Q: The target is a Cyanophyceae protein containing an NADH:ubiquinone oxidoreductase intermediate-associated protein 30 domain.

Target sequence: MIKKLVVAGIFLTLINSTEASAENSNFEDPKQALLTIEAPWVVKTDKTERPSVGSSEATFLEAGNTLQFQGELAAISGNEGLVGFAFIETPVFLDLTRYKYIEFYAKSQDPKVVYTLKIKDDQEEQSTGILTFEQEFVVGTEWTRVKLPVSHFQPKIRGKLANTFELHLSQVRSLSFQINRSNQEVGSPIPLEFALDISSKVYLTNQD

Starting nanobody, numbered sequentially: EVQLVESGGGLVQAGGSLRLSCVASGIDGGFIFMAWYRQPPGNERDWVATIWDTNIEYADSVKGRFTVSRDNAKNTLYLQMNSLEPEDTATYYCWDHGSRIWGQGTLVTVSS

Computed backbone of the complex, before any changes:
């Protein structure tokens, strides 16, 4: 019998970091549930993930009800797709099959900056963590409701569309808020400053 | 294949108005993520506004004067430009984020 094991090596800590779970909807409105996040958010950049070539910097602070994610992405020139990124990530153990939307509030220092909600499912073990499911969003400088259809997650491998893969909605294993230089207007040779505030409460909903 | 065609540019007096159109073809009919940019003569391309789904964000320099709207039946993005100033003189481009395709642009000249 195969045990419930996360991807060996890099994600073994998902088992050990206590299971993050969606809130039990049996005691709340079945059209809405608060996503329970018990594990800490970890900030990562191309510097932490690819230290030989990465130089982006980011900080993260959870202040009251706000996740404060900010930094500076290095300019990309000749290293497109390998550098120019930062994200905050938390392990989850989440079943999205009963919900149509993921909702949260956010505000941005710069309303032209594009951010990504990124998830991984149980397929990350086979893909060595490079298969992701992504949706992009923008927000203004005031708190903005972000409502993302669960059906719109696009499979990506190394930033490229990977349409042969489908999201396993019942087996979601990580949740990330990400920024990439490659998802912005192309051709900027200068570093990109960013600041994104995200409500610490993330909801799963069915309200159209 | 995605194609974007801008139109509606021209010469206008300061204080005047213009409405630009960006007709899109080949765009996925699900989610709309598009933007207006402009390039003043001899300068870099500047962001003007972004629409994603029903949310619209504007650059500070145009907020209150420019309005983005969309006709879903015609797959057309509009930029209504009011209270035009000479510094609004630029070639205006629409951008589709999903396909990462630019239109060819439409020139707006605002005379003082």
């Amino acid at each position: 019998m195969i045990k419930k094991l996360v991807v060996a090596g890099i994600f073994l800590t998902l088992i050990n970091s206590t299971e993050a779970s969606a809130e039990n909807s049996n005691f709340e409105d079945p059209k809405q549930a608060l996503l329970t996040i018990e594990a800490p958010w970890v900030v990562k950049t191309d510097k932490t993930e690819r230290p030989s070539v990465g130089s982006s910097e980011a900080t993260f602070l959870e202040a009251g009800n706000t996740l404060q994610f900010q930094g500076e992405l290095a300019a990309i020139s000749g290293n497109e797709g390998l550098v120019g990124f930062a994200f905050i990530e938390t392990p989850v153990f989440l079943d999205l099959t009963r919900y149509k939307y993921i909702e949260f509030y956010a505000k941005s220092q710069d309303p032209k900056v594009v951010y990504t909600l990124k998830i991984k499912d149980d397929q990350e073990e086979q893909s060595t963590g490079i298969l992701t499911f992504e949706q992009e969003f923008v927000v203004g400088t005031e708190w903005t409701r972000v409502k993302l259809p669960v059906s719109h997650f696009q499979p990506k491998i190394r930033g490229k569309l990977a349409n042969t893969f489908e999201l396993h909605l019942s087996q979601v294993r990580s949740l990330s808020f990400q920024i990439n230089r490659s998802n912005q207007e192309v051709g900027s040779p200068i570093p990109l400053e960013f600041a994104l505030d995200i409500s610490s409460k993330v909801y799963l909903t069915n309200q159209d | 294949e995605v194609q974007l065609v801008e139109s509606g540019g021209g010469l206008v007096q300061a204080g005047g108005s213009l409405r630009l159109s960006c007709v899109a073809s080949g765009i996925d009919g699900g989610f709309i993520f598009m933007a207006w940019y402009r390039q003043p003569p001899g300068n870099e391309r500047d962001w003007v506004a972004t629409i994603w789904d029903t949310n619209i964000e504007y650059a500070d320099s145009v907020k209150g004067r420019f309005t983005v709207s969309r006709d879903n039946a015609k797959n057309t993005l509009y930029l209504q430009m009011n209270s035009l100033e000479p510094e609004d003189t630029a070639t205006y481009y629409c951008w589709d984020h999903g396909s990462r395709i630019w239109g060819q642009g439409t020139l707006v000249t605002v005379s003082s």

A: All structures and binding effects discussed here are computed, not measured.

Q: The first step is Trp52 to Glu in the binder's CDR2, where the tryptophan rests against target Phe137, Val138, Val146 and Leu148. What happens?

A: Predicted affinity falls, so Trp52 stays. No reliable binding pose emerges, but a charged carboxylate is probably a poor partner for this hydrophobic patch.

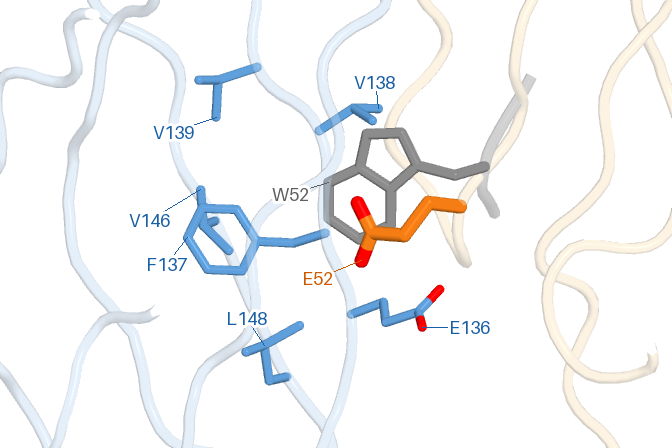
Trp52 to Glu near target Phe137, Val138, Val146 and Leu148, with the old side chain gray, the new one orange and target residues blue. The close-ups each come from a single predicted structure, whose polar contacts are dashed; the text goes by what most predictions agree on, which may be fewer bonds.

Q: Binder Glu57, also in CDR2, touches target Pro111, Val139 and Gly140 and hydrogen-bonds to the Gly140 backbone. What does Glu57 to Phe do?

A: Predicted affinity rises sharply, and this becomes the working design. The hydrogen bond goes, but the ring keeps all three neighbors and adds Val138, while binder Trp95 gains contact with target Glu185. A flat, nonpolar face likely suits these loop residues better than a charge.

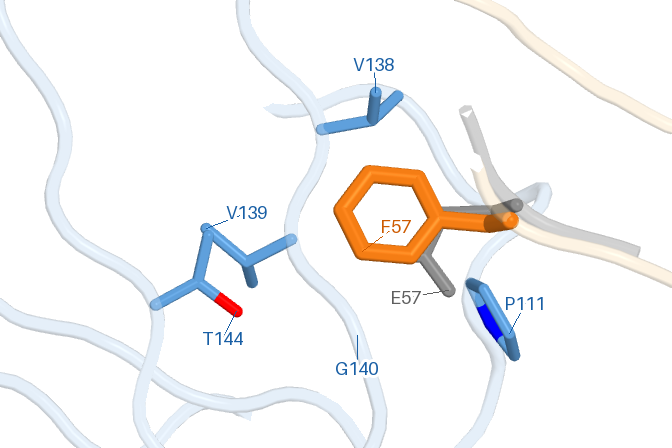
Glu57 to Phe, with target Pro111, Val138, Val139 and Gly140.

Q: Binder Phe57 now covers target Pro111 and Val138 through Gly140. What about Phe57 to Arg?

A: It is predicted to bind far worse, so Phe57 remains. The complex cannot be modelled with confidence; presumably a flexible, charged side chain fits this nonpolar surface badly.

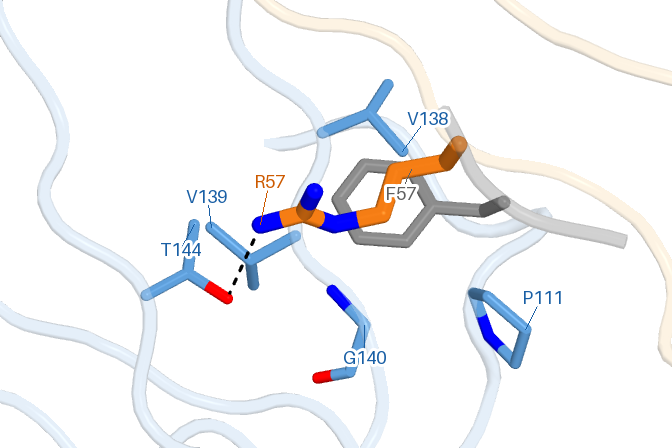
Phe57 to Arg, with target Pro111, Val138, Val139 and Gly140.

Q: Asn55 in the binder's CDR2 only grazes target Thr144 and Arg145. How does Asn55 to Ile fare?

A: The predicted effect is negative, and Asn55 is kept. Isoleucine grazes the same residues, so the contacts do not explain the loss. This edge position may prefer a polar group.

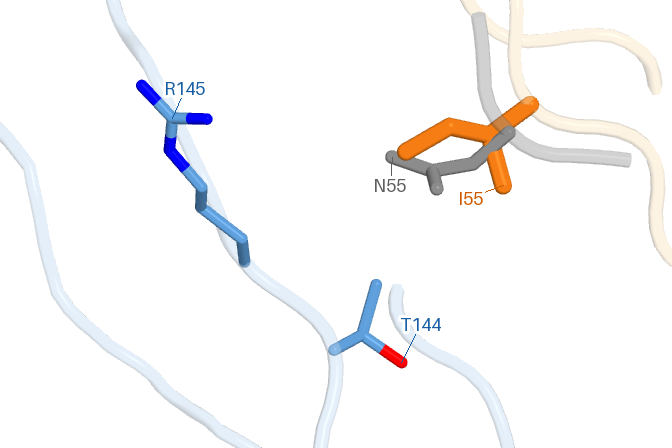
Asn55 to Ile, with target Thr144 and Arg145.

Q: And Phe57 to Leu, replacing the binder's ring over target Pro111 and Val138 through Gly140?

A: The substitution is predicted to be very damaging and is dropped. Leucine holds Val138 through Gly140 but loses Pro111, suggesting that hydrophobicity without the ring's breadth is insufficient.

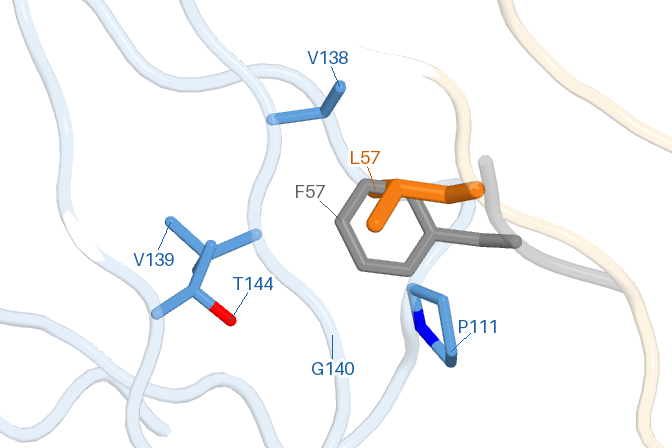
Phe57 to Leu, with target Pro111, Val138, Val139 and Gly140.

Q: What about Asn55 to Glu, where the binder brushes target Thr144 and Arg145?

A: It is predicted to be tolerated, without a gain, so the working design stands. Glutamate settles against Thr144 but forms no salt bridge with Arg145. Staying polar may be enough here.

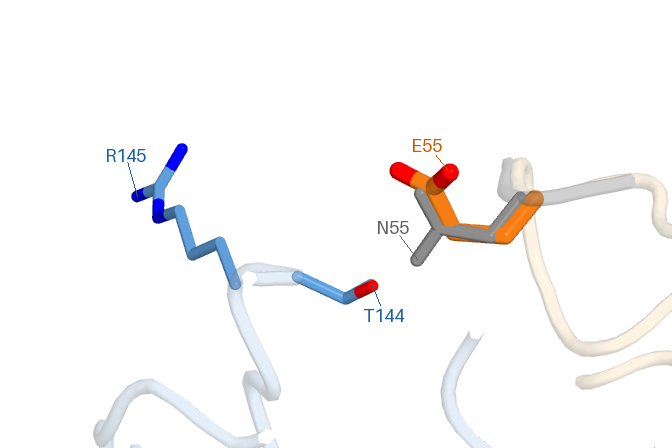
Asn55 to Glu, with target Thr144 and Arg145.

Q: In CDR1, binder Phe31 lies against target His152. What follows from Phe31 to Leu?

A: Predicted affinity hardly moves, and Phe31 stays. Leucine makes no lasting contact with the target, so the ring's contact with His152 probably contributes little.

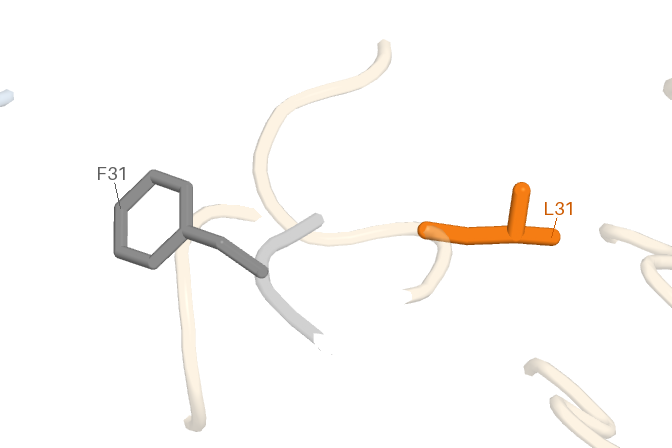
Phe31 to Leu, with the old binder laid onto the new pose and no target residue close enough to draw.

Q: Binder Phe33, also in CDR1, sits on target Val114, Glu136 and Val138. What does Phe33 to Ser do?

A: It is predicted to destabilize the complex and is set aside. Serine only skims Val138, likely leaving the patch uncovered. Neighboring contacts shift too: binder Trp52 trades Val146 for Glu136, Asn55 engages Thr144 and the Arg145 backbone, and Phe31 leaves His152.

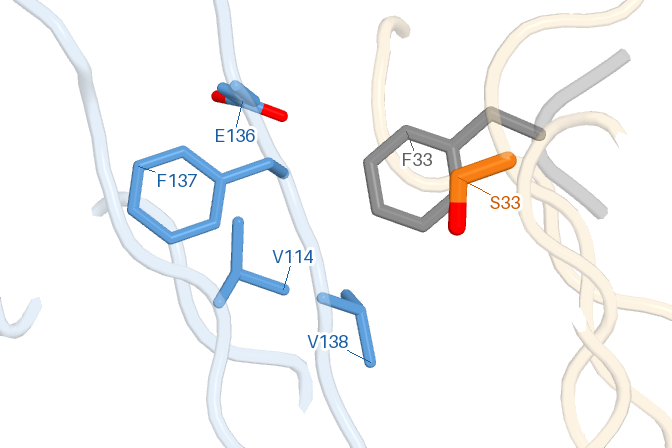
Phe33 to Ser, with target Val114, Glu136 and Val138.

Q: Next is Trp52 to His, changing the binder's ring against target Phe137, Val138, Val146 and Leu148. How does it do?

A: It is predicted to bind better and becomes the working design. Histidine keeps only Phe137 of those four but hydrogen-bonds to the Glu136 backbone. Binder Phe33 gains Phe137, Asn55 gains Thr144 and a hydrogen bond to the Arg145 backbone, and Phe31 loses His152. The smaller ring may let CDR2 seat better against the target's strands, without glutamate's negative charge.

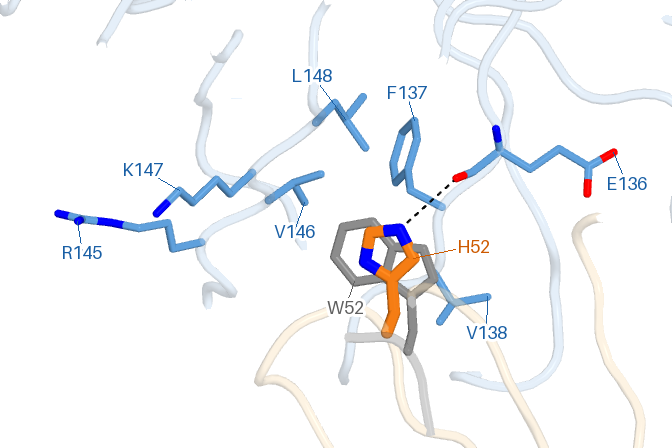
Trp52 to His, with target Glu136, Phe137, Val138, Val146 and Leu148.

Q: Trp95 in the binder's CDR3 leans on target Glu185. What comes of Trp95 to Lys?

A: The predicted effect is neutral, so Trp95 is retained. Lysine forms a salt bridge with Glu185, and binder Ile32 reaches Pro149. The charge pair perhaps just offsets the lost ring contact.

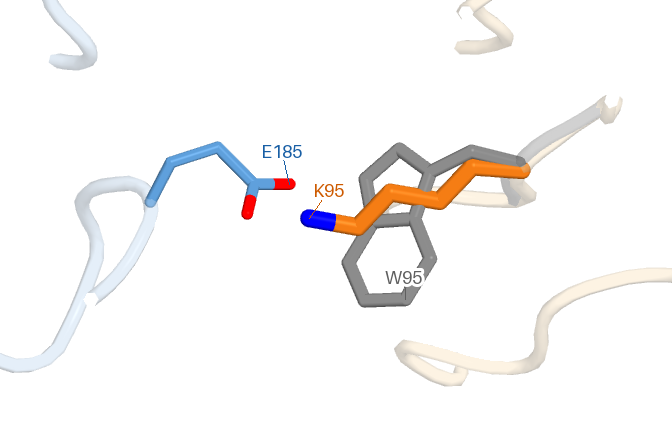
Trp95 to Lys, with target Glu185.

Q: Binder Phe33 now touches target Val114, Glu136, Phe137 and Val138. What about Phe33 to Ile?

A: Predicted affinity is about the same, and Phe33 stays. Isoleucine keeps all but Val114. Binder His52 moves its backbone hydrogen bond from Glu136 to Val138, and Phe57 reaches Thr144. Unlike serine, isoleucine seems to supply enough nonpolar bulk.

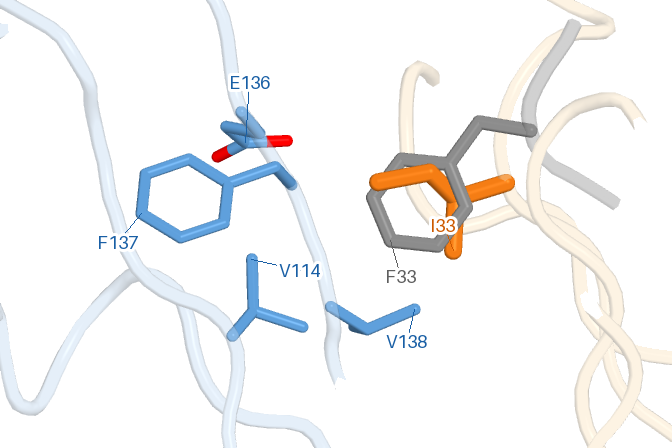
Phe33 to Ile, with target Val114, Glu136, Phe137 and Val138.

Q: Ile32 in the binder's CDR1 contacts target His152. How does Ile32 to Thr fare?

A: It is predicted to be tolerated but no better, so it is not carried forward. Threonine has no stable target contact, and binder Trp95 loses Glu185. Neither interaction appears essential.

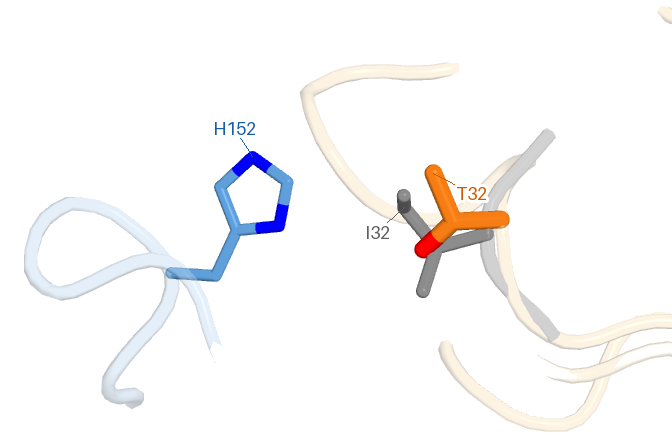
Ile32 to Thr, with target His152.

Q: In the same loop, binder Gly29 is just within reach of target His152. And Gly29 to Ser?

A: Predicted affinity is essentially unchanged, and Gly29 remains. The serine's backbone hydrogen-bonds to His152, but a bond at this rim may merely replace one with water.

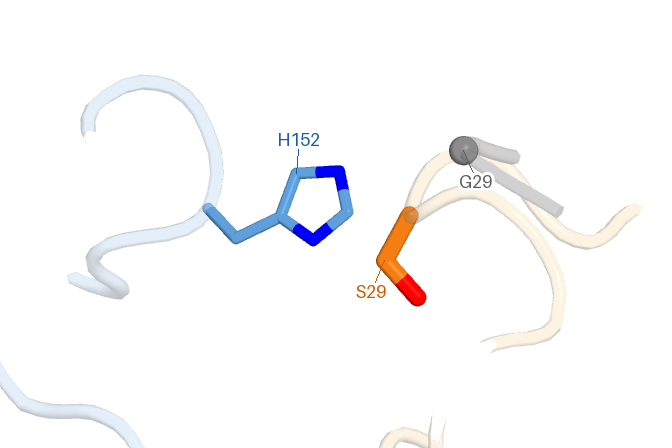
Gly29 to Ser, with target His152.

Q: What does Phe57 to Ile do, where the binder's ring spans target Pro111 and Val138 through Gly140?

A: Predicted affinity falls steeply, so Phe57 is kept. Like leucine, isoleucine misses Pro111 while holding the others. Binder Asn55 also loses Thr144, though Arg100 gains packing with Asn183. The original glutamate reached Pro111 too, so reach and a nonpolar face probably matter together.

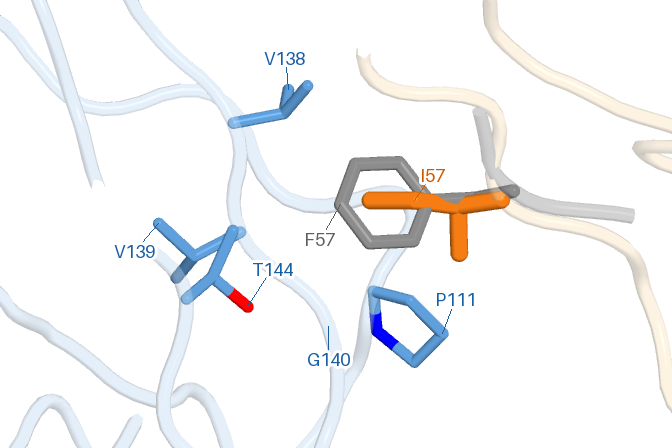
Phe57 to Ile, with target Pro111, Val138, Val139 and Gly140.

Q: His97 in the binder's CDR3 makes only glancing contact with target Val114 and Glu136. What happens with His97 to Gln?

A: The substitution is predicted to be advantageous and joins the working design. Glutamine hydrogen-bonds to Glu136 and the Asn183 backbone. Binder Phe31 also gains Pro149 and His152, and His52 gains Val138. The flexible amide likely reaches polar partners that the rigid ring could not.

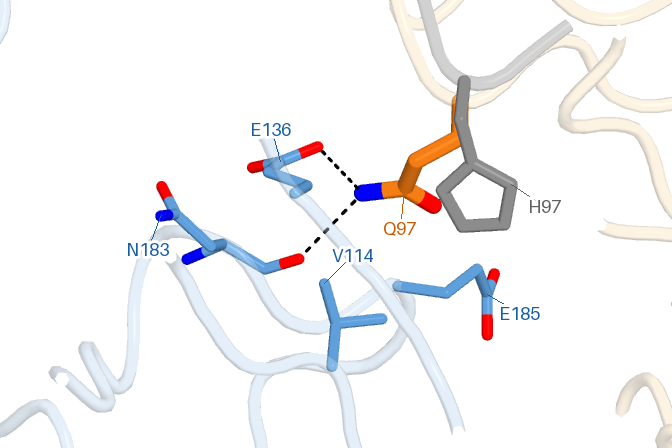
His97 to Gln, with target Val114, Glu136 and Asn183.

Q: And Phe33 to His, at the binder position touching target Val114, Glu136, Phe137 and Val138?

A: It is predicted to bind worse, so Phe33 stays. Histidine keeps the valines but loses Glu136 and Phe137. Binder Phe31 releases Pro149 and His152, while Ile32 picks up His152. Considering serine and isoleucine too, nonpolar bulk seems to count for more than a ring.

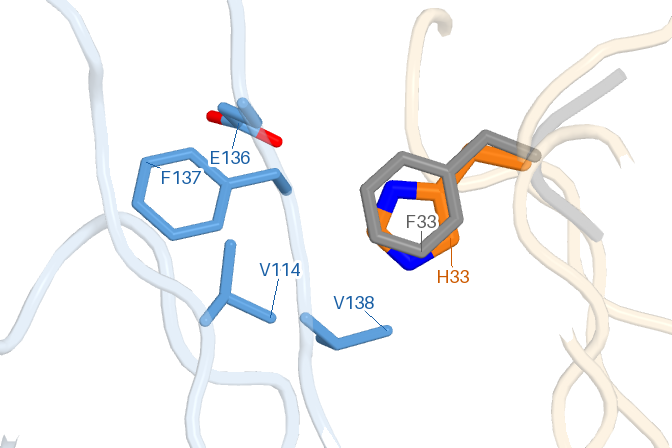
Phe33 to His, with target Val114, Glu136, Phe137 and Val138.

Q: Which design comes out best?

A: The one combining Glu57 to Phe, Trp52 to His and His97 to Gln. It is predicted to bind far better than the start, with a confidently modelled interface.

Final sequence: EVQLVESGGGLVQAGGSLRLSCVASGIDGGFIFMAWYRQPPGNERDWVATIHDTNIFYADSVKGRFTVSRDNAKNTLYLQMNSLEPEDTATYYCWDQGSRIWGQGTLVTVSS

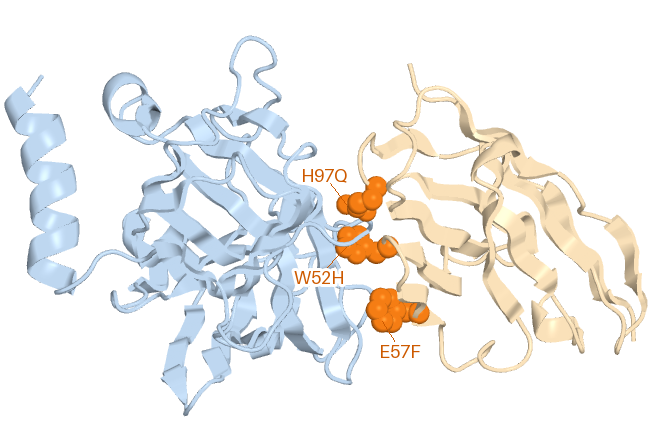
The final complex, with the target pale blue, the binder pale orange and side chains that differ from the start as orange spheres.

Q: What does this target want from a binder?

A: The predictions favor covering target Glu136 through Gly140 with both nonpolar packing and hydrogen bonds. Binder position 57 is the most demanding: phenylalanine, spanning Pro111 and Val138 through Gly140, far outdoes the charged and aliphatic residues tried. Position 33 favors a bulky hydrophobe, phenylalanine or isoleucine. Position 52 favors histidine bonding to the target backbone, and position 97 a glutamine linking Glu136 and Asn183.

Binder Arg100 forms a salt bridge with Glu136, Trp47 meets Pro111 and Lys112, and Tyr37 and Trp102 meet Glu185, though these positions are not varied. The substitutions tried at 29, 31, 32 and 95 make little predicted difference. The predictions argue against glutamate at 52, isoleucine at 55, serine or histidine at 33, and giving up the ring at 57.